# Mutating a minibinder against a Streptomycetaceae regulatory protein

The starting design was a 63-residue minibinder, modelled with its strands, loops and a helix lying against a regulatory protein from Streptomycetaceae.

Target: MARIVIRPDLTDTLHMVATPPAPKLADAATGLVATDRESGAQLYTVQLLETYDGTAQLIKVTVPEGGFDTSLTAGAVVRPVGLLATPWANVFNGQVQHGVAYRAASLASSSATGVSAAPADAPKAAKS

Starting binder: NDIDDIAYIKLVRDEDGILYIALLYDKDGNLLERLAGETKSELIKFLKENGIDPSKYPFEEDI

Folding the sequences together gives this model.
């Protein structure tokens, strides 16, 4: 089966840290940490509140060490750089489990000084 | 499904390394199932929830 990787369009999308980056565990039972297979860099998971067009969702994003400011706290506004979305699904024994795995090369810091303004109201064609 | 036909399990990573893939094979080496998860632990949990205890099978890891 061919692997599907999506590069989401982040136009008009905002991301705020909900849970700061923490080590991604490949195996929670043994404490095995996840690392990038090619570089060997330790991987982290961050939860971001993603907002677009009046809707919001939490996404978990995998980011390698060195890709984020270690002082990030909840509420910080960031921009995921090189964001990739990999949808996955399991259909087994009459059950469906699915999700989207997100990876970014880095989280760029953004100033939140009033710049999260909603888009200006667009004039609508009047109809009666 | 083919739970009774499972003879061995192989765990691999996808190309970009953020997904883990469990491959379930029968005794002849035919692929019965391909299951994905964001961690090994999540895959193991899904297998157990579906009546497959991975510790009871030959289990190869390339992760």
């Amino acid at each position: 089966m061919a692997r599907i990787v999506i590069r989401p369009d982040l136009t008009d999308t905002l991301h705020m840290v909900a849970t700061p980056p923490a080590p991604k565990l490949a195996d929670a039972a043994t404490g095995l940490v996840a690392t990038d297979r090619e570089s060997g860099a330790q991987l982290y998971t961050v939860q971001l509140l993603e907002t677009y067009d009046g809707t919001a969702q939490l996404i978990k994003v995998t980011v390698p060490e060195g890709g984020f400011d270690t002082s990030l706290t909840a509420g910080a506004v960031v921009r995921p750089v090189g964001l990739l979305a990999t949808p996955w699904a399991n259909v087994f024994n009459g059950q469906v489990q699915h999700g989207v795995a997100y990876r970014a090369a880095s989280l760029a810091s953004s100033s939140a000084t009033g710049v999260s303004a909603a888009p200006a109201d667009a004039p609508k064609a009047a109809k009666s | 499904n083919d739970i009774d036909d499972i003879a061995y399990i192989k765990l691999v990573r996808d190309e970009d390394g953020i997904l883990y893939i469990a491959l379930l094979y029968d005794k002849d080496g035919n692929l019965l199932e391909r299951l994905a998860g964001e961690t090994k632990s999540e895959l193991i949990k899904f297998l157990k929830e579906n009546g497959i205890d991975p510790s009871k099978y030959p289990f190869e890891e390339d992760i």

Binder Ile18, Leu19 and Ala36 rested on the target's strands around Trp88 and Ala101, while Ile3, Phe46, Asn50 and Ile52 gathered around target Phe92. Binder Lys40 and Asp14 formed salt bridges with target Asp27 and Arg3, respectively.

Every structure and outcome here came from prediction, not experiment. Each round mutated the baseline, the best binder up to that point.

## Round 1: lysine in place of Arg13, isoleucine in place of Leu19, methionine in place of Glu42

Predicted affinity fell. Lys13 kept the hydrogen bond to the backbone of target Thr35. Ile19 traded target Trp88 for Thr86, and Met42 reached Trp88 instead. Branched isoleucine may have fitted less well than leucine, though no mutation was tested alone.

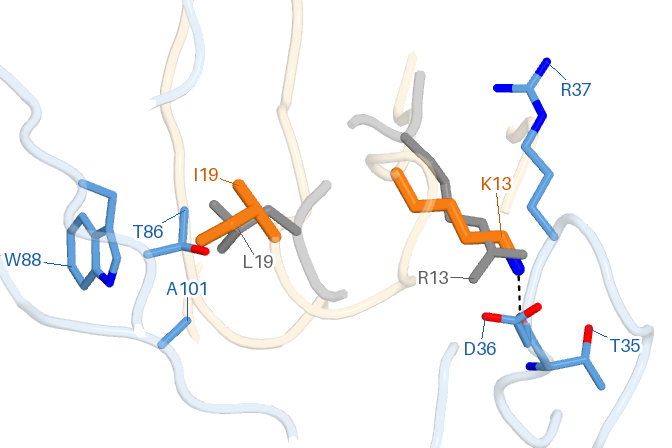
Isoleucine at 19 and lysine at 13 near target Thr35, Thr86 and Trp88, with old side chains gray, new ones orange and target residues blue. Here and below, any dashes link polar atoms that lie close in one sampled model; the text follows the consensus of the predictions, so the two can differ.

## Round 2: glutamine in place of Glu38, aspartate in place of Ser41, isoleucine in place of Phe46

This set was predicted to impair binding, and the complex could not be modelled reliably. Phe46 had spanned target Asn90, Phe92 and Gln97, which a smaller isoleucine might struggle to cover.

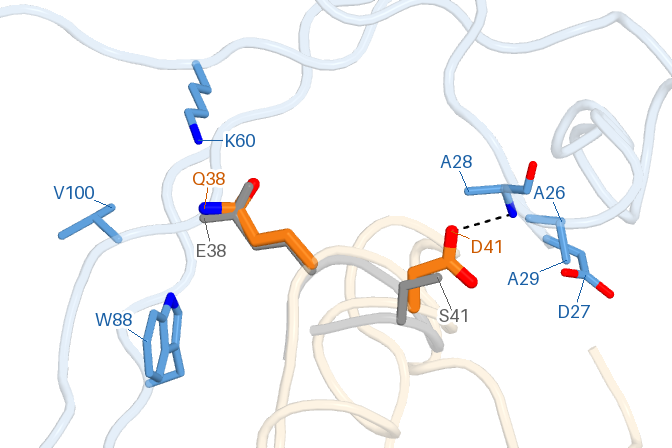
Glutamine at 38 and aspartate at 41 with target Asp27, Ala28 and Lys60.

## Round 3: lysine in place of Arg13, serine in place of Leu35, glutamine in place of Asn50

Predicted binding was weaker, with the binder's placement uncertain. Leu35 had lain against target Asn90 and Asn50 against target Phe92. Small, polar serine may have surrendered useful packing.

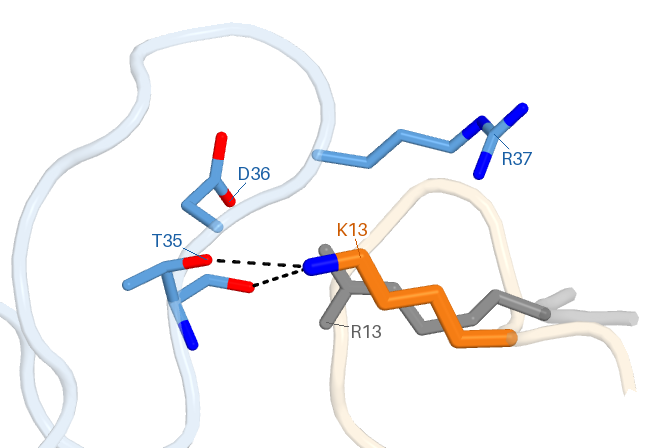
Lysine at 13 beside target Thr35, Asp36 and Arg37.

## Round 4: aspartate in place of Glu15, tryptophan in place of Asp16, serine in place of Phe46

The variant was inferior by the score. Asp15 only grazed target Arg3. Trp16 reached target Val5 and Leu84 but lost the backbone hydrogen bond to Arg103. Ser46 hydrogen-bonded to target Gln97, perhaps poor compensation for the phenyl ring's packing.

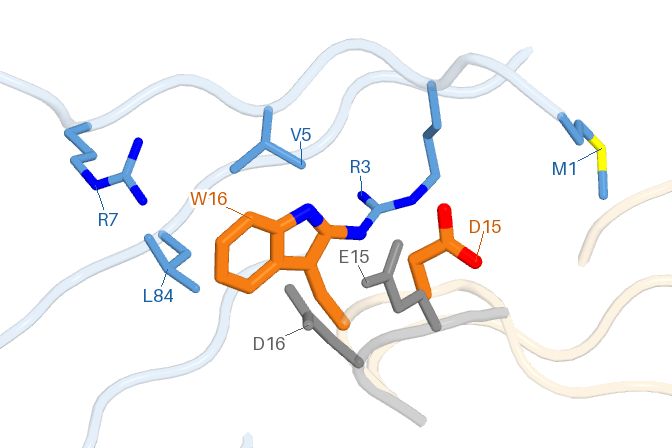
Tryptophan at 16 and aspartate at 15 near target Arg3, Val5 and Leu84.

## Round 5: phenylalanine in place of Leu19, isoleucine in place of Glu42, lysine in place of Ile52

These mutations were predicted to diminish binding. Phe19 and Lys52 kept their predecessors' partners, and Ile42 found none. Binder Ile18 and Ala36 slipped off target Ala101 and Trp88, respectively, possibly displaced by the bulkier ring.

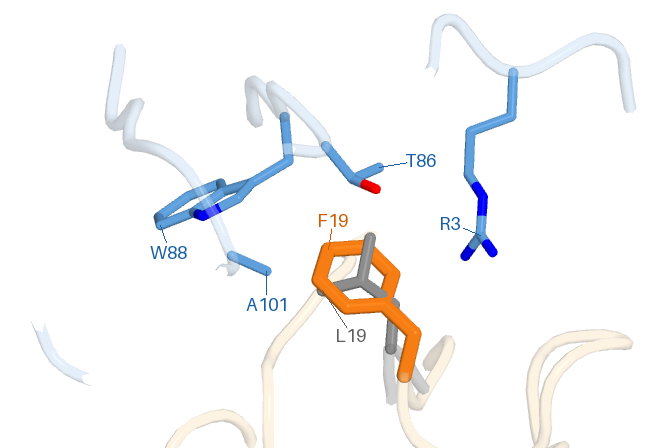
Phenylalanine at 19 among target Thr86, Trp88 and Ala101.

## Round 6: phenylalanine in place of Leu19, asparagine in place of Ser41, glycine in place of Asp62

Predicted affinity fell sharply, and no dependable arrangement emerged. Ser41 had hydrogen-bonded to the backbone of target Ala28, and Asp62's backbone to target Arg37. Which change mattered most remained unclear.

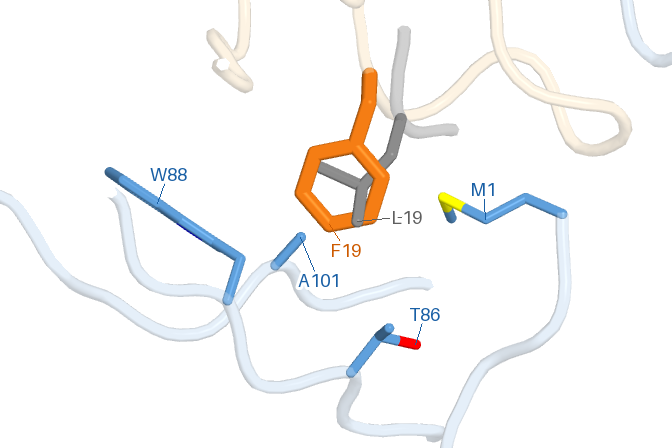
Phenylalanine at 19 with target Thr86, Trp88 and Ala101.

## Round 7: glutamine in place of Asp16, phenylalanine in place of Glu38

Predicted binding was essentially unchanged, so the baseline stayed. Gln16 preserved the backbone bond to target Arg103. Phe38 extended beyond target Ala101 to Thr45, Lys60 and Val61, and its backbone bonded to Lys24. Losses elsewhere, including binder Asp14's salt bridge, may have offset these gains.

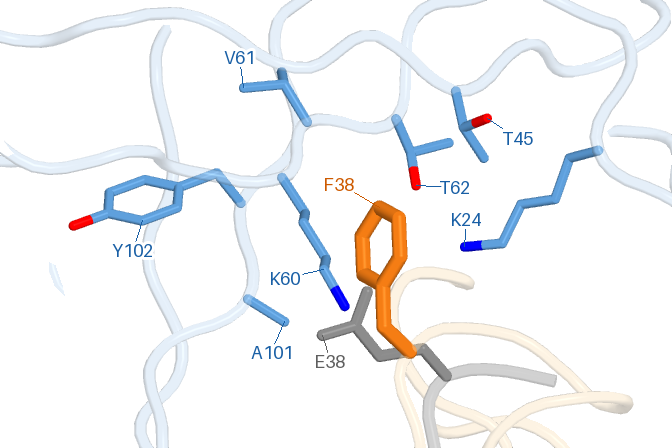
Phenylalanine at 38 beside target Lys24, Thr45, Lys60 and Val61.

## Round 8: phenylalanine in place of Leu19, threonine in place of Ala36, aspartate in place of Lys40

Binding was predicted to be weaker. Phe19 added target Thr86, but Thr36 lost the packing on target Trp88. Asp40 set a negative charge beside target Asp27, probably turning an attraction into repulsion.

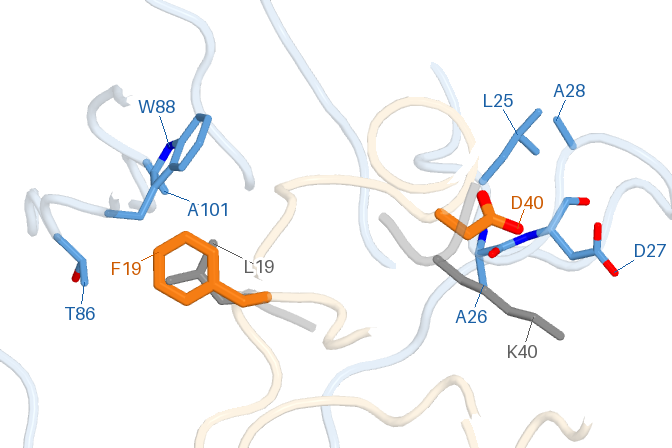
Phenylalanine at 19 and aspartate at 40 with target Asp27, Thr86 and Trp88.

## Round 9: lysine in place of Arg13, tyrosine in place of Asp14, glutamate in place of Lys40

This design was inferior by the score, and its docking was uncertain. The mutations removed the charges that had paired with target Arg3 and Asp27, a plausible cost.

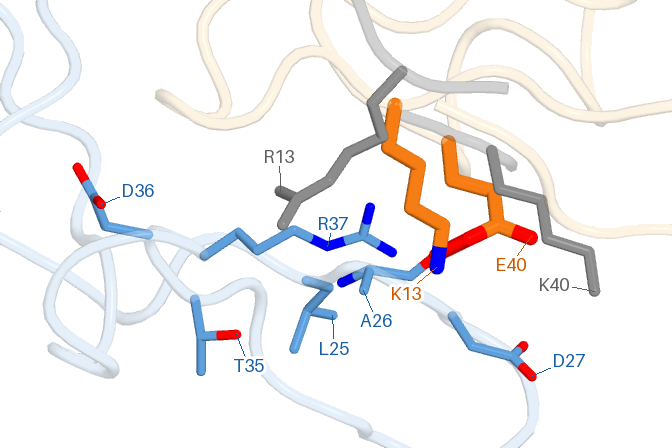
Lysine at 13 and glutamate at 40 near target Asp27, Thr35 and Arg37.

## Round 10: alanine in place of Ile18, phenylalanine in place of Tyr20, tyrosine in place of Glu38

Predicted affinity rose, and all three mutations entered the baseline. Ala18 gave up target Thr62 and Arg103 but kept its backbone bond to Lys24. Phe20 lay against target Lys24, whereas Tyr20 had touched Ala26.

Tyr38 covered target Thr45, Lys60 and Val61, much as phenylalanine had, and also hydrogen-bonded to the backbones of Val46 and Val61. Its hydroxyl may have anchored the ring, with alanine making room. The gain came despite the loss of binder Lys40's salt bridge.

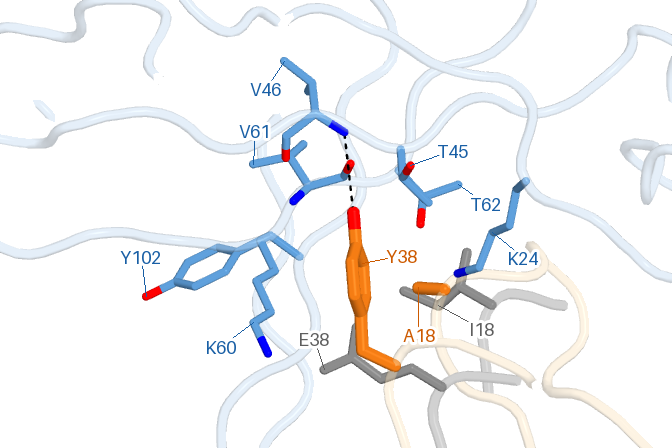
Tyrosine at 38 and alanine at 18 with target Lys24, Thr45, Val46, Lys60 and Val61.

## Round 11: methionine in place of Leu19, glutamate in place of Phe20, tryptophan in place of Phe46

Predicted binding was much weaker. Met19 and Trp46 kept the old contacts and added others, but Glu20 scarcely reached target Lys24, and binder Tyr38 lost target Thr45 and Val46. Removing the ring at 20 may have unsettled this region.

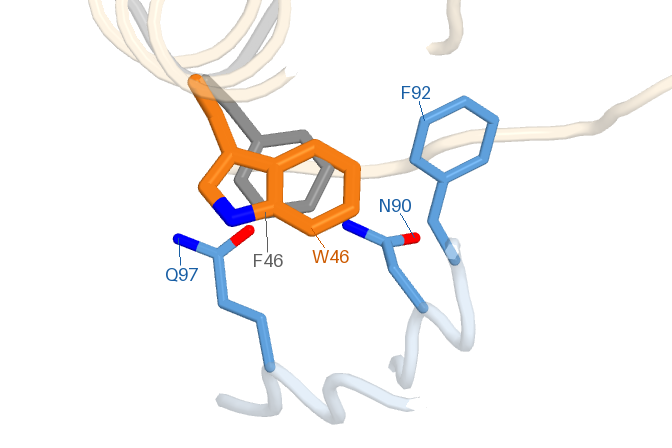
Tryptophan at 46 beside target Asn90, Phe92 and Gln97.

## Round 12: valine in place of Asn50, leucine in place of Ile52, glutamate in place of Pro58

The combination was predicted to boost binding and became the baseline. Val50 retained target Phe92, added Gln95 and hydrogen-bonded to Asn93 through its backbone. Leu52 stayed on Phe92, and binder Leu24 joined it, although Phe46 let go. Position 58 made no lasting contact before or after. More aliphatic surroundings plausibly suited the target's ring.

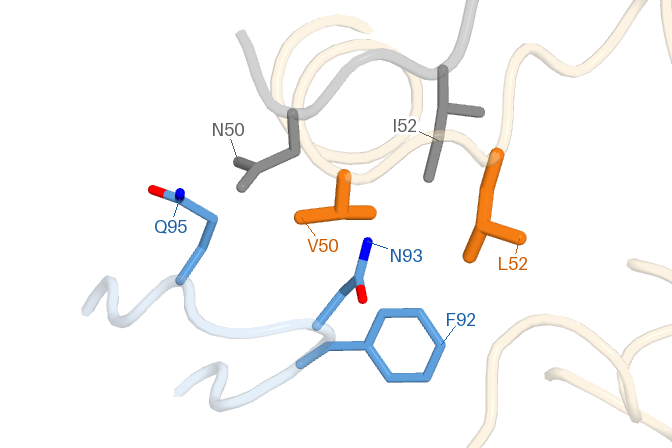
Valine at 50 and leucine at 52 with target Phe92, Asn93 and Gln95.

## Round 13: valine in place of Ile6, methionine in place of Leu35, isoleucine in place of Leu52

Predicted affinity fell. Met35 added target Phe92 to Asn90, and Ile52 still touched Phe92, but Val6 lost isoleucine's faint contact with it. Binder Leu24 also withdrew and Asp14's salt bridge disappeared, losses that may have outweighed the gain.

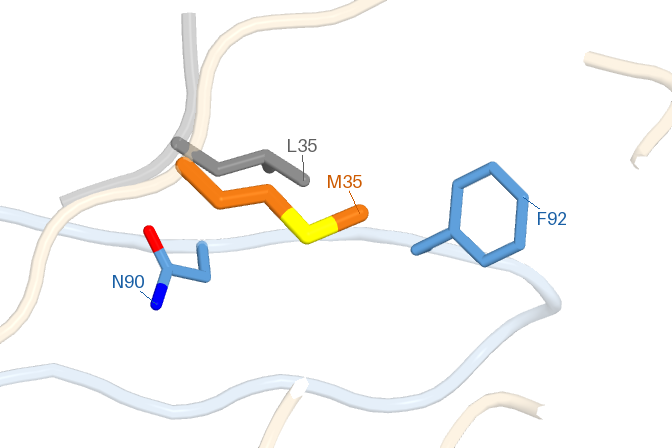
Methionine at 35 against target Asn90 and Phe92.

## Round 14: valine in place of Leu11, isoleucine in place of Leu35

The pair was predicted to impair binding. Position 11 stayed clear of the target, and Ile35 added target Phe92. Binder Phe46 exchanged target Asn90 for Trp88, and Glu15 lost a salt bridge to target Arg3. The contacts offered no clear explanation.

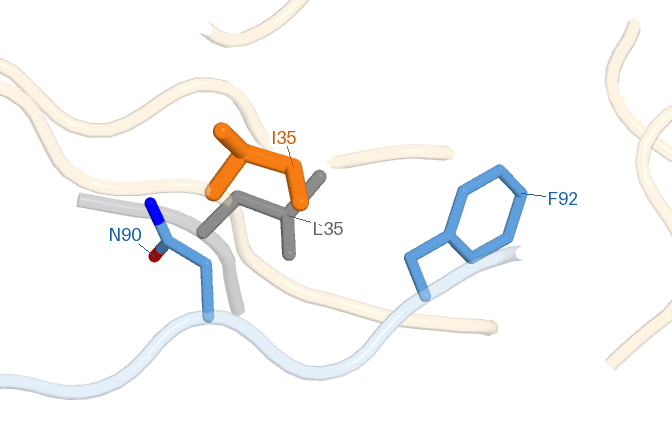
Isoleucine at 35 against target Asn90 and Phe92.

## Round 15: methionine in place of Phe20, valine in place of Ala36, leucine in place of Tyr38

Predicted binding was far weaker, and the model gave no trustworthy complex. Leucine could not supply Tyr38's side-chain hydrogen bonds near target Thr45, Val61 and Thr62. Methionine removed the ring beside target Lys24, and valine may have crowded target Trp88.

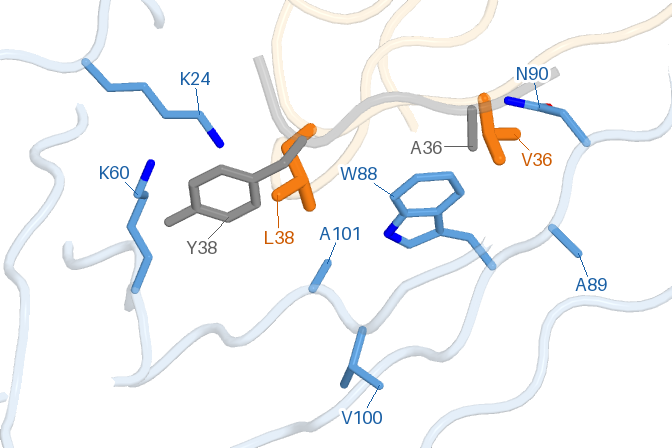
Leucine at 38 and valine at 36 with target Lys24, Lys60, Trp88 and Asn90.

## Round 16: tyrosine in place of Asp16, glutamate in place of Arg34

This pair was predicted to improve binding, and both mutations were kept. Tyr16 reached target Val5 and Leu84 while retaining the backbone bond to Arg103 that tryptophan had lost. Arg34 had only brushed target Asn90, whereas Glu34 packed and hydrogen-bonded with target Met1. It also formed a salt bridge with target Arg3, replacing those from binder residues 14, 15 and 16. Either mutation could have driven the gain.

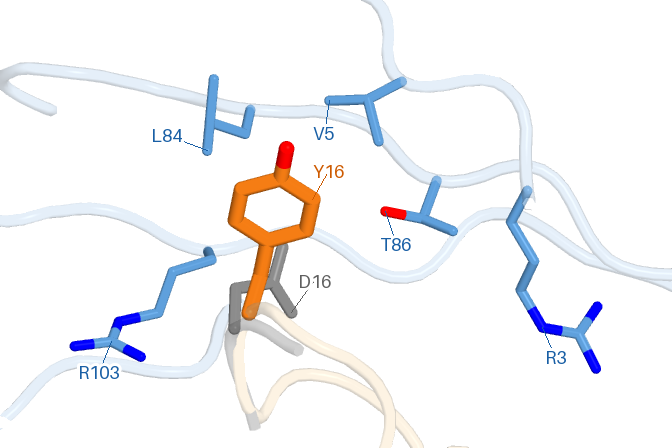
Tyrosine at 16 among target Val5, Leu84 and Arg103.

## The final design

The best design carried the mutations from rounds 10, 12 and 16. It was far superior to the start by the score, with a confidently modelled interface.

Final binder: NDIDDIAYIKLVRDEYGALFIALLYDKDGNLLEELAGYTKSELIKFLKEVGLDPSKYEFEEDI

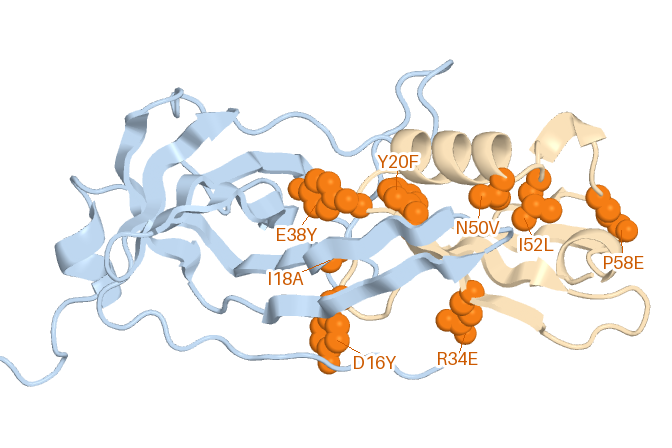
The final complex, with the target pale blue, the binder pale orange and the changed side chains as orange spheres.

## What this target wants

Because mutations came in groups, individual preferences remained inferences. The predictions favored tyrosine at binder position 38, combining packing with hydrogen bonding around target Lys60 and Val61, alongside small Ala18 and aromatic Phe20. They also favored Tyr16 over target Val5 and Leu84, with acidic Glu34 facing target Arg3.

Around target Asn90, Phe92 and Gln95, the preferred side chains were hydrophobic: binder Leu35, Phe46, Val50 and Leu52. Binder Leu19 and small Ala36 suited target Trp88, with Ala36's backbone bonded to Asn90.

The predictions argued against acids at binder position 40, near target Asp27, and against losing the rings at 20 or 38. Every variant that replaced binder Leu19, Leu35, Ala36 or Phe46 had weaker predicted binding, even when it gained contacts.